Substitutions in an antibody Fv against glutathione peroxidase

The target is glutathione peroxidase, whose residues carry no prefix: MKSLALAFALCLGAAPALAESAYDFSFEKLEGGELPLAAYKGKVLVVVNTASFCGFTDQYKGMVKLWDAYKDKGVIVIGVPSDDFDQEPGSNAEIKEFCELTYGVDFPMAGKTHVIGKDAHPFYKWAATSFGEDQVPSWNFHKYLIGQDGQIVDSYSAFTGPTGLSGAIDKLLAAPKS

The starting Fv, with heavy (H:) and light (L:) chains each numbered sequentially: VH: QVQLQESGPGLVKPSETLSLTCTVSGFSLKNQTLHWVRQAPGKGLEWLGVIEGLLLTIYNTPFTSRLTISVDTSKNQFSLKLSSVTAADTAVYYCARLGSSGSEHWGQGTLVTVSS VL: EIVLTQSPDFQSVTPKEKVTITCRASQSILFALHWYQQKPDQSPKLLIKHAKTLVSGIPSRFSGSGSGTDFTLTINSLEAEDAATYYCQQRFGGPATFGQGTKLEIK

Predicted complex (target, then binder):
């Protein structure tokens, strides 16, 4: 009678403290060093897996537009390059040069990262388990929209350009803050 | 072992639709770039189009009004339809999985002749 | 609209000599340039990917160089089996394109 009730309570109590938010994760920066999402706590995040040699790569223009429109309104756009769909062969240095010279990217970029499968980055594994295995990236330029509480609100395939998220973002920014 | 194989009629009449199927084995059609390329007799390679990630089709500009690329994942097939053909569409047609990784695979090609 | 222009269109070459084929892109494609060999009645065969990377199983006499707009395929010490047509191809992200081809024959 003595320790079973305590062990049962510990099992139940661990899940909410381990129920992570997006802000608990860190990427490596494209240029080196850490990109901790904790630095963005309380902000809306738009996390987009990217590639340099993809038919959808013009979406970088939309990501820059979204960033420019919302960066001073509590929204962070984050690009996450990945070769998981076989269209990002370059090094981090080559990816950085491409993004800057071709699209003028100035929003935060991670280094090349796995976004699907067994080797997926912890953020993407968390997204799969917390939001749905059927909502994982199916191609380049998949978007996760994360609210101010660090929880995923929605996901969007490459068919939705980045500026198509503006309505959902405006709704989050207009809602009472926690 | 990855394989791609083109199939379809070898002879098509002018003004009709050229229809080819690429049957694949050894990989899933998901998460791929799947291409069609052709080569007229004695001429160079001509890229026709691609379907990327089952989401985006991109066609070579001269073909945008006549070309359709489609996928049937239940049959492990992707297809090409080229409408309103002329003698200029006589070629060997290749299907291919072309990636950045160097794991490229081509079908053997199939000759399609456009003739009365 | 990325045009690839190869040079030369045709070359007759003595065995054991060095052969150089060039490919010029109408705009920068960074390193998104690939080299193919095609023999009569065969599918194209990838030799070099991403401008410089030799594909596994391709003889080391083949090499690639360049970036941006100017690219070179080199065959050191040509062998008789290298008689073929060579194509460059770009896959920069939009419509792909091929160069017009370079035919090599043995003298």
């Amino acid at each position: 009678m003595k320790s079973l009730a305590l062990a049962f309570a510990l099992c139940l109590g661990a899940a909410p403290a381990l129920a992570e938010s997006a802000y608990d994760f860190s990427f490596e920066k494209l240029e080196g060093g850490e990109l901790p999402l904790a630095a963005y706590k309380g902000k809306v995040l738009v996390v987009v897996n990217t590639a340099s040699f993809c038919g959808f790569t013009d979406q970088y223009k939309g990501m820059v537009k979204l960033w420019d429109a919302y960066k001073d309104k509590g929204v962070i756009v984050i690009g996450v390059p990945s070769d998981d769909f076989d269209q990002e062969p370059g090094s981090n240095a080559e990816i950085k040069e491409f993004c800057e010279l071709t699209y003028g990217v100035d929003f935060p970029m991670a280094g090349k990262t796995h976004v699907i499968g067994k080797d997926a980055h912890p953020f993407y594994k968390w997204a799969a388990t917390s939001f749905g295995e059927d909502q994982v990236p199916s191609w380049n330029f998949h978007k996760y929209l994360i609210g101010q509480d660090g929880q995923i609100v929605d996901s969007y395939s490459a068919f939705t350009g980045p500026t198509g998220l503006s309505g959902a973002i405006d709704k989050l920014l207009a809602a009472p803050k926690s | 072992q990855v394989q791609l194989q083109e199939s379809g009629p070898g002879l098509v009449k002018p003004s009709e639709t050229l229809s080819l199927t690429c049957t694949v084995s050894g990989f899933s059609l998901k998460n791929q770039t799947l291409h069609w390329v052709r080569q007229a007799p004695g001429k160079g390679l001509e890229w026709l189009g691609v379907i990327e990630g089952l989401l985006l089709t991109i066609y070579n500009t001269p073909f945008t009004s006549r070309l359709t690329i489609s996928v049937d994942t239940s049959k492990n097939q992707f297809s090409l339809k080229l409408s309103s053909v002329t003698a200029a569409d006589t070629a060997v047609y290749y299907c291919a999985r072309l990636g950045s990784s160097g794991s490229e695979h081509w079908g053997q090609g199939t000759l399609v002749t456009v003739s009365s | 609209e990325i045009v690839l222009t190869q040079s030369p269109d045709f070359q007759s070459v003595t065995p054991k000599e060095k052969v150089t084929i060039t490919c010029r892109a109408s705009q920068s494609i960074l390193f998104a340039l690939h080299w193919y060999q095609q023999k009569p009645d065969q599918s194209p065969k990838l030799l070099i990917k991403h401008a410089k990377t030799l594909v596994s199983g391709i003889p080391s006499r083949f090499s690639g160089s360049g970036s941006g707009t100017d690219f070179t395929l080199t065959i050191n010490s040509l062998e008789a089996e290298d008689a073929a047509t060579y194509y460059c191809q770009q896959r920069f992200g939009g419509p792909a394109t091929f160069g017009q081809g370079t035919k090599l024959e043995i003298k």

All structures and outcomes here come from comparing computer predictions, and none has been measured.

Problem: What happens to predicted binding when the binder carries H:G53->S/H:S100->D?

Solution: Binding probably deteriorates sharply, so the starting design remains the baseline. In CDR-H3, H:S100 hydrogen-bonds to target D86 through both side chain and backbone, while H:G53 in CDR-H2 grazes W139. Aspartate would put one negative charge beside another, and serine may crowd the tryptophan. The mutant cannot be placed reliably on the target, so both explanations are inferences.

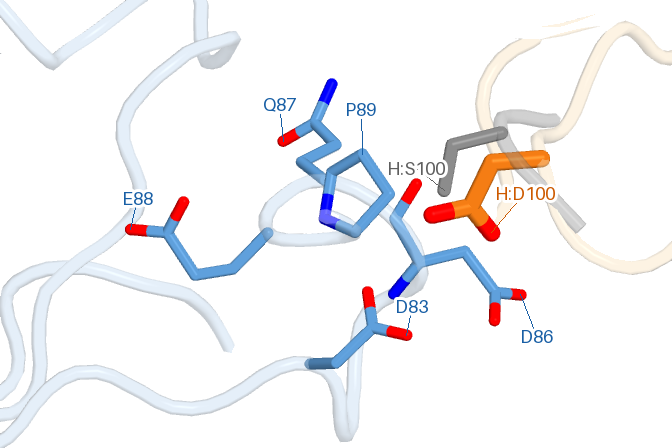
H:S100->D near D86 and Q87, with the old side chain gray, the new one orange and target residues blue. Throughout, dashed lines are the polar contacts of just the one model drawn; some don't hold up in repeat predictions, and the text doesn't count them.

Problem: Is H:L55->K/H:S100->R expected to enhance or reduce affinity?

Solution: It is expected to reduce it greatly, and neither substitution is kept. H:L55 in CDR-H2 rests against F56 on a target helix, a nonpolar contact that probably suits lysine poorly. Arginine could in principle pair with D86, but may be too long to replace serine here. No dependable complex emerges to show which matters more.

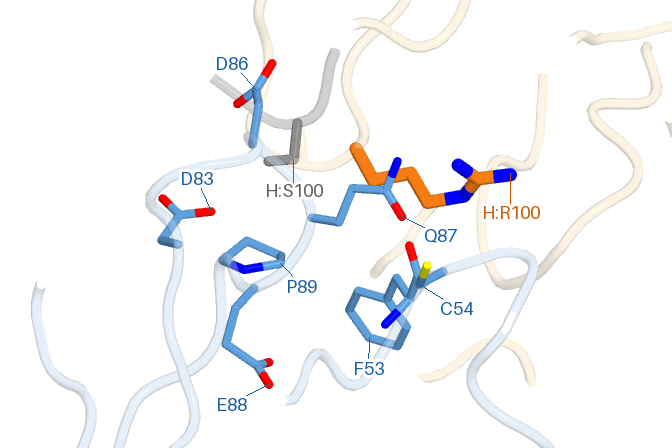
H:S100->R with target D83, D86, Q87 and E88.

Problem: Does the H:S101->K/L:L30->I mutant gain or lose predicted affinity relative to the baseline?

Solution: Neither, so the baseline stands. H:S101 in CDR-H3 hydrogen-bonds to D86. Lysine keeps the backbone bond but trades the side-chain one for a salt bridge with D84 and a hydrogen bond to the D83 backbone. In CDR-L1, L:I30 touches F53 and F98 just as leucine does. The added contacts bring no evident net benefit, perhaps because immobilizing and desolvating a lysine has a cost.

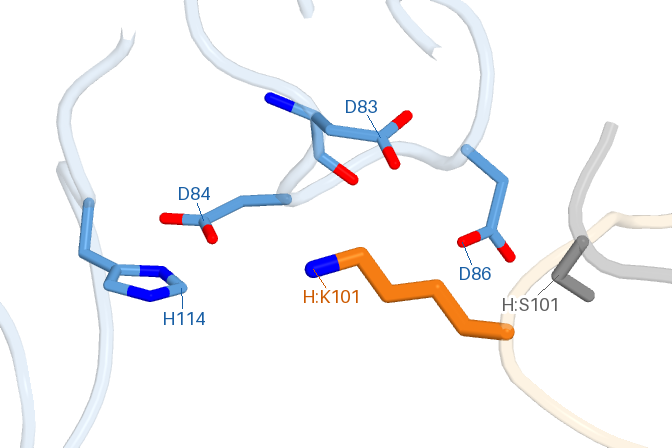
H:S101->K beside target D83, D84 and D86.

Problem: Which is predicted to bind more tightly, the H:N31->H/L:H50->W mutant or the baseline?

Solution: The mutant, which becomes the new baseline. In CDR-H1, H:H31 retains the asparagine's contact with F85 and also reaches S138. In CDR-L2, L:W50 retains the histidine's contact with P89 and adds F53. The larger rings plausibly cover more target surface, outweighing the loss of a backbone hydrogen bond between L:G93 and G55. Since they arrive together, neither can take sole credit.

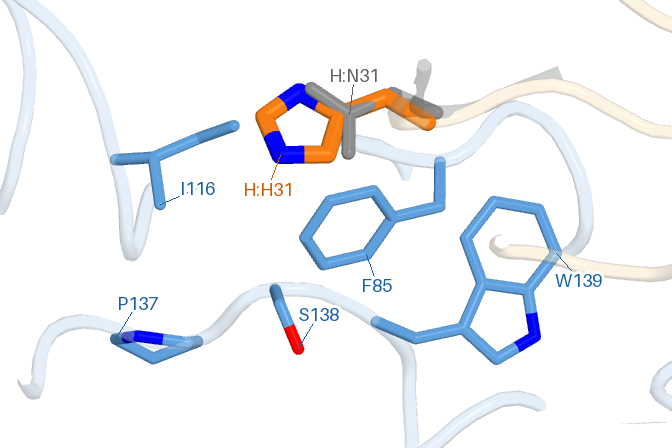
H:N31->H with target F85, S138 and W139.

Problem: Does H:T33->F/H:E104->A improve modelled binding?

Solution: No, it is predicted to make binding much worse, and the baseline is retained. H:T33 in CDR-H1 lies against W139, whereas H:E104 in CDR-H3 has no persistent target contact. The mutant's position is uncertain. Phenylalanine may be too bulky beside W139, though removing the glutamate could also disturb its own loop.

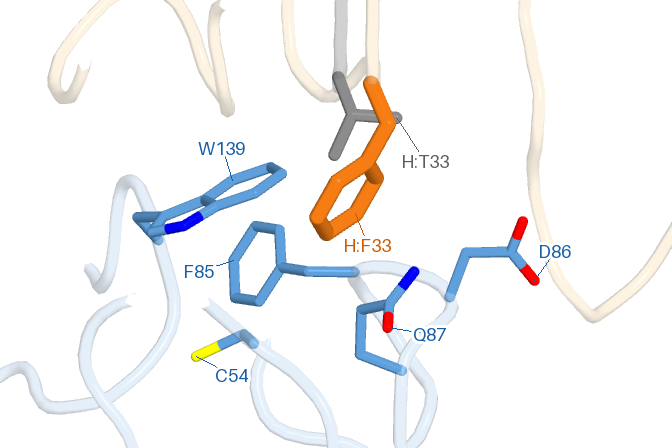
H:T33->F with target F85, Q87 and W139.

Problem: Is the computed effect of H:E52->L/H:L56->W on affinity enhancing, neutral or detrimental?

Solution: Strongly detrimental in the prediction, so both CDR-H2 substitutions are dropped. H:E52 hydrogen-bonds to Q87 and the G55 backbone while leaning on W139, and H:L56 sits against G55 and F56. A leucine side chain cannot make those hydrogen bonds, and tryptophan may overfill the space by F56. Either could explain why no convincing arrangement is found.

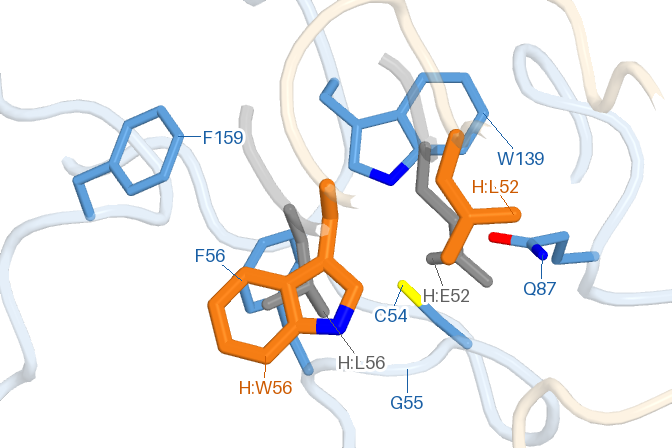
H:E52->L/H:L56->W around target G55, F56, Q87 and W139.

Problem: How does predicted binding respond to L:R91->M/L:F92->I?

Solution: It probably deteriorates severely, leaving the baseline unchanged. In CDR-L3, L:F92 meets the aromatic pair F53 and F98, and L:R91 only brushes F53. Isoleucine is hydrophobic too, but lacks the flat face that seems to suit those rings. Methionine removes a charge that might support the antibody's loops. With no trustworthy placement of the mutant, the cause stays open.

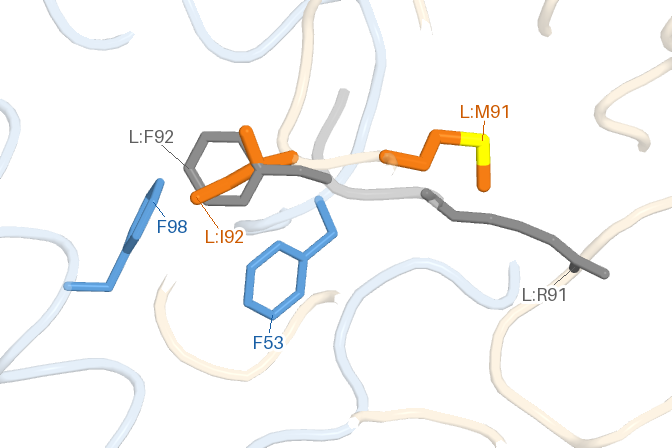
L:R91->M/L:F92->I beside target F53 and F98.

Problem: Should we expect H:G53->L/H:L55->V to raise or lower affinity?

Solution: We expect a steep fall, and the pair is discarded. In the current baseline, H:L55 contacts F56, W139 and F159, while H:G53 just skims W139. Valine may be too short to reach across these aromatics, and leucine adds bulk where the loop may need glycine's size or flexibility. The mutant's own contacts are too uncertain to confirm this.

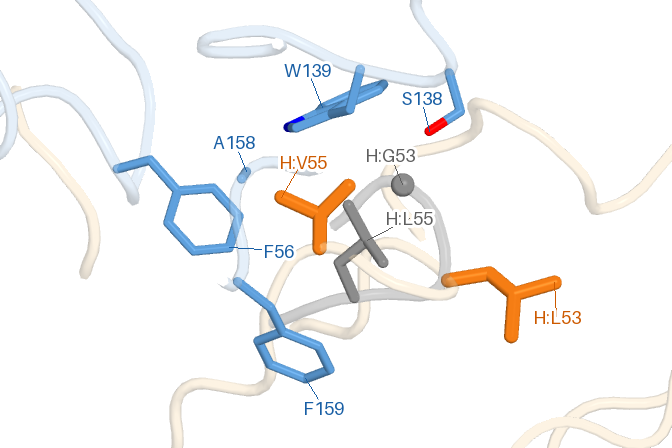
H:G53->L/H:L55->V, overlaid on the earlier design's pose, with target F56, W139 and F159.

Problem: Is predicted affinity gained or lost with H:Q32->P/H:L56->G?

Solution: Much of the predicted affinity is lost, and the baseline stays. Glycine removes the side chain with which H:L56 covers G55 and F56. H:Q32 makes only glancing contact with W139, but proline could distort CDR-H1 between two contacting residues, H:H31 and H:T33. The mutant settles into no clear binding mode.

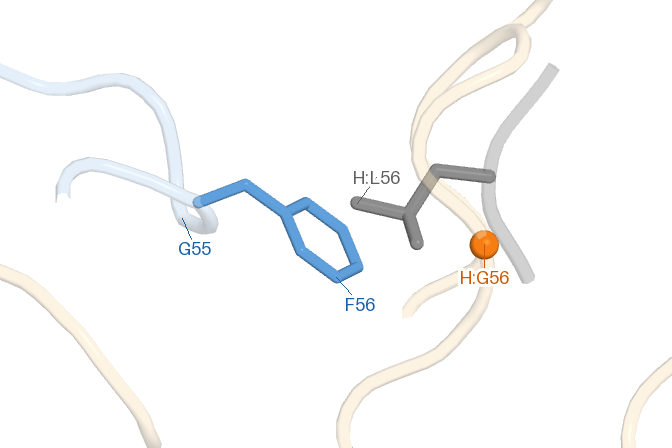
H:L56->G next to target G55 and F56.

Problem: Between the baseline and H:L56->Y/H:S100->H, which is the tighter binder in the models?

Solution: The baseline is predicted to be tighter, and it is kept. H:Y56 preserves the contacts with G55 and F56. H:S100 only lightly touches D86 in this baseline, whereas histidine lies against it and makes a backbone hydrogen bond. However, H:L55 loses its contact with F56, perhaps displaced by the neighbouring tyrosine. A substitution's own contacts may therefore not tell the whole story.

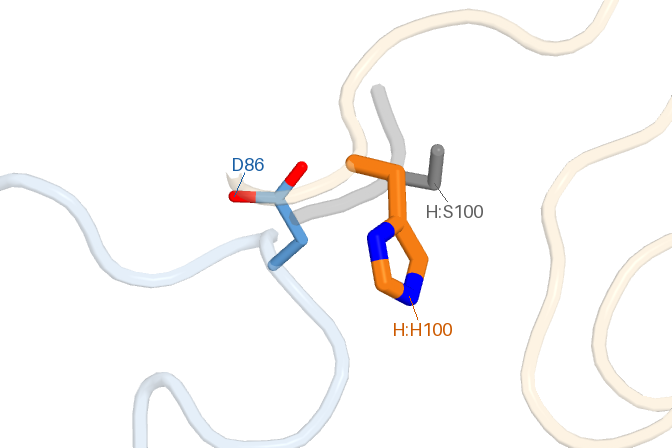
H:S100->H beside target D86.

Problem: Is binding expected to improve with L:I29->V/L:A32->V?

Solution: No, it is expected to be far weaker, and neither CDR-L1 substitution carries forward. L:A32 sits against F53, while L:I29 has no stable target contact. Branched valine may not fit where alanine does, and shortening the isoleucine may loosen the loop from within. The mutant yields no reliable complex in which to check either idea.

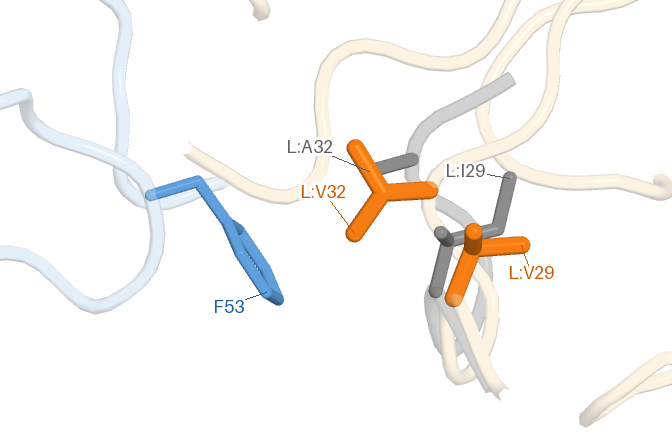
L:I29->V/L:A32->V with target F53.

Problem: How would you classify the predicted effect of H:I58->V/L:G93->D on affinity: enhancing, neutral or detrimental?

Solution: It is predicted to be highly detrimental, so the baseline holds. H:I58 in CDR-H2 grazes G55, and L:G93 in CDR-L3 grazes C54. Neither replacement keeps a lasting target contact, and L:L30 comes away from F53. These modest changes do not fully explain so large a drop, though aspartate may disfavor a loop shape that glycine allows.

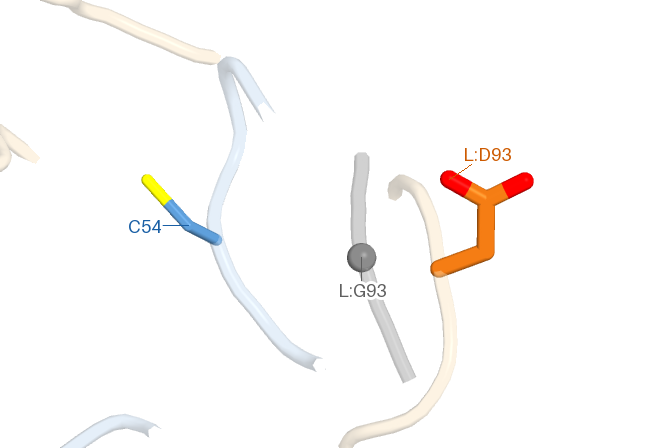
L:G93->D near target C54.

Problem: What becomes of modelled binding with H:S101->H/L:L30->V?

Solution: It probably improves, and this mutant becomes the baseline. Where H:S101 hydrogen-bonds only to D86, histidine bonds to and rests against both D83 and D86. The smaller L:V30 still touches F53 and F98. Lysine at H:101 also reaches this acidic loop, yet its mutant shows no predicted gain, so the compact ring may fit better. That remains an inference, because L:30 changes in both mutants and their baselines differ.

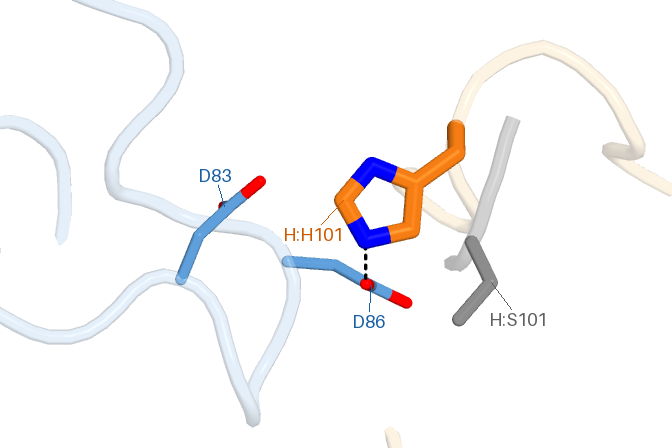
H:S101->H with target D83 and D86, the old binder overlaid on the new pose.

Problem: Is H:T33->F/H:H101->S expected to be affinity-enhancing or affinity-reducing?

Solution: It is expected to be strongly reducing, and the baseline remains. The mutant has no well-defined position on the target. Serine removes the ring that spans D83 and D86, and phenylalanine again replaces the threonine next to W139. Earlier baselines form a complex with H:S101, whereas neither mutant with H:F33 does so convincingly. Crowding by phenylalanine is thus the likelier cause, although it is never tested alone.

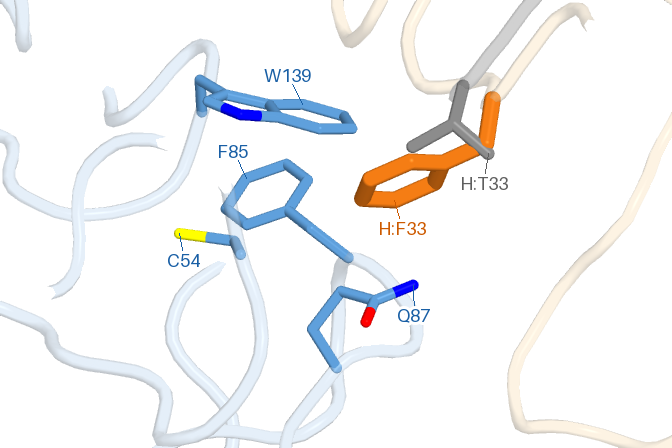
H:T33->F among target C54, F85, Q87 and W139.

The best design overall carries H:N31->H/H:S101->H/L:L30->V/L:H50->W. It is predicted to bind better than the start, with moderate confidence in its interface.

Its sequence is: VH: QVQLQESGPGLVKPSETLSLTCTVSGFSLKHQTLHWVRQAPGKGLEWLGVIEGLLLTIYNTPFTSRLTISVDTSKNQFSLKLSSVTAADTAVYYCARLGSHGSEHWGQGTLVTVSS VL: EIVLTQSPDFQSVTPKEKVTITCRASQSIVFALHWYQQKPDQSPKLLIKWAKTLVSGIPSRFSGSGSGTDFTLTINSLEAEDAATYYCQQRFGGPATFGQGTKLEIK

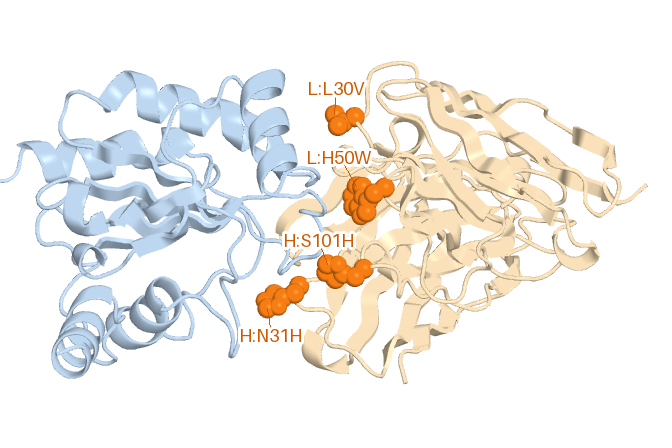
The whole final complex, with the target pale blue, the binder pale orange and side chains that differ from the start as orange spheres.

What, then, does this target want? The predictions favor nonpolar coverage of F53 by the light chain: aromatic L:F31, L:W50 and L:F92, a small L:A32, and an aliphatic residue at L:30, which joins L:F92 in reaching F98. On the heavy chain they favor leucines at H:55 and H:56 against F56, a compact H:T33 beside W139, and H:E52 to hydrogen-bond with G55 and Q87. Histidine appears to suit both H:31, against F85 and S138, and H:101, against D83 and D86.

Because every mutant pairs two substitutions, the cautions are provisional. The predictions argue against added bulk at H:33 or L:32, charge at H:100, replacing the glycines H:G53 and L:G93, and giving up H:E52, L:F92 or the leucines that meet F56.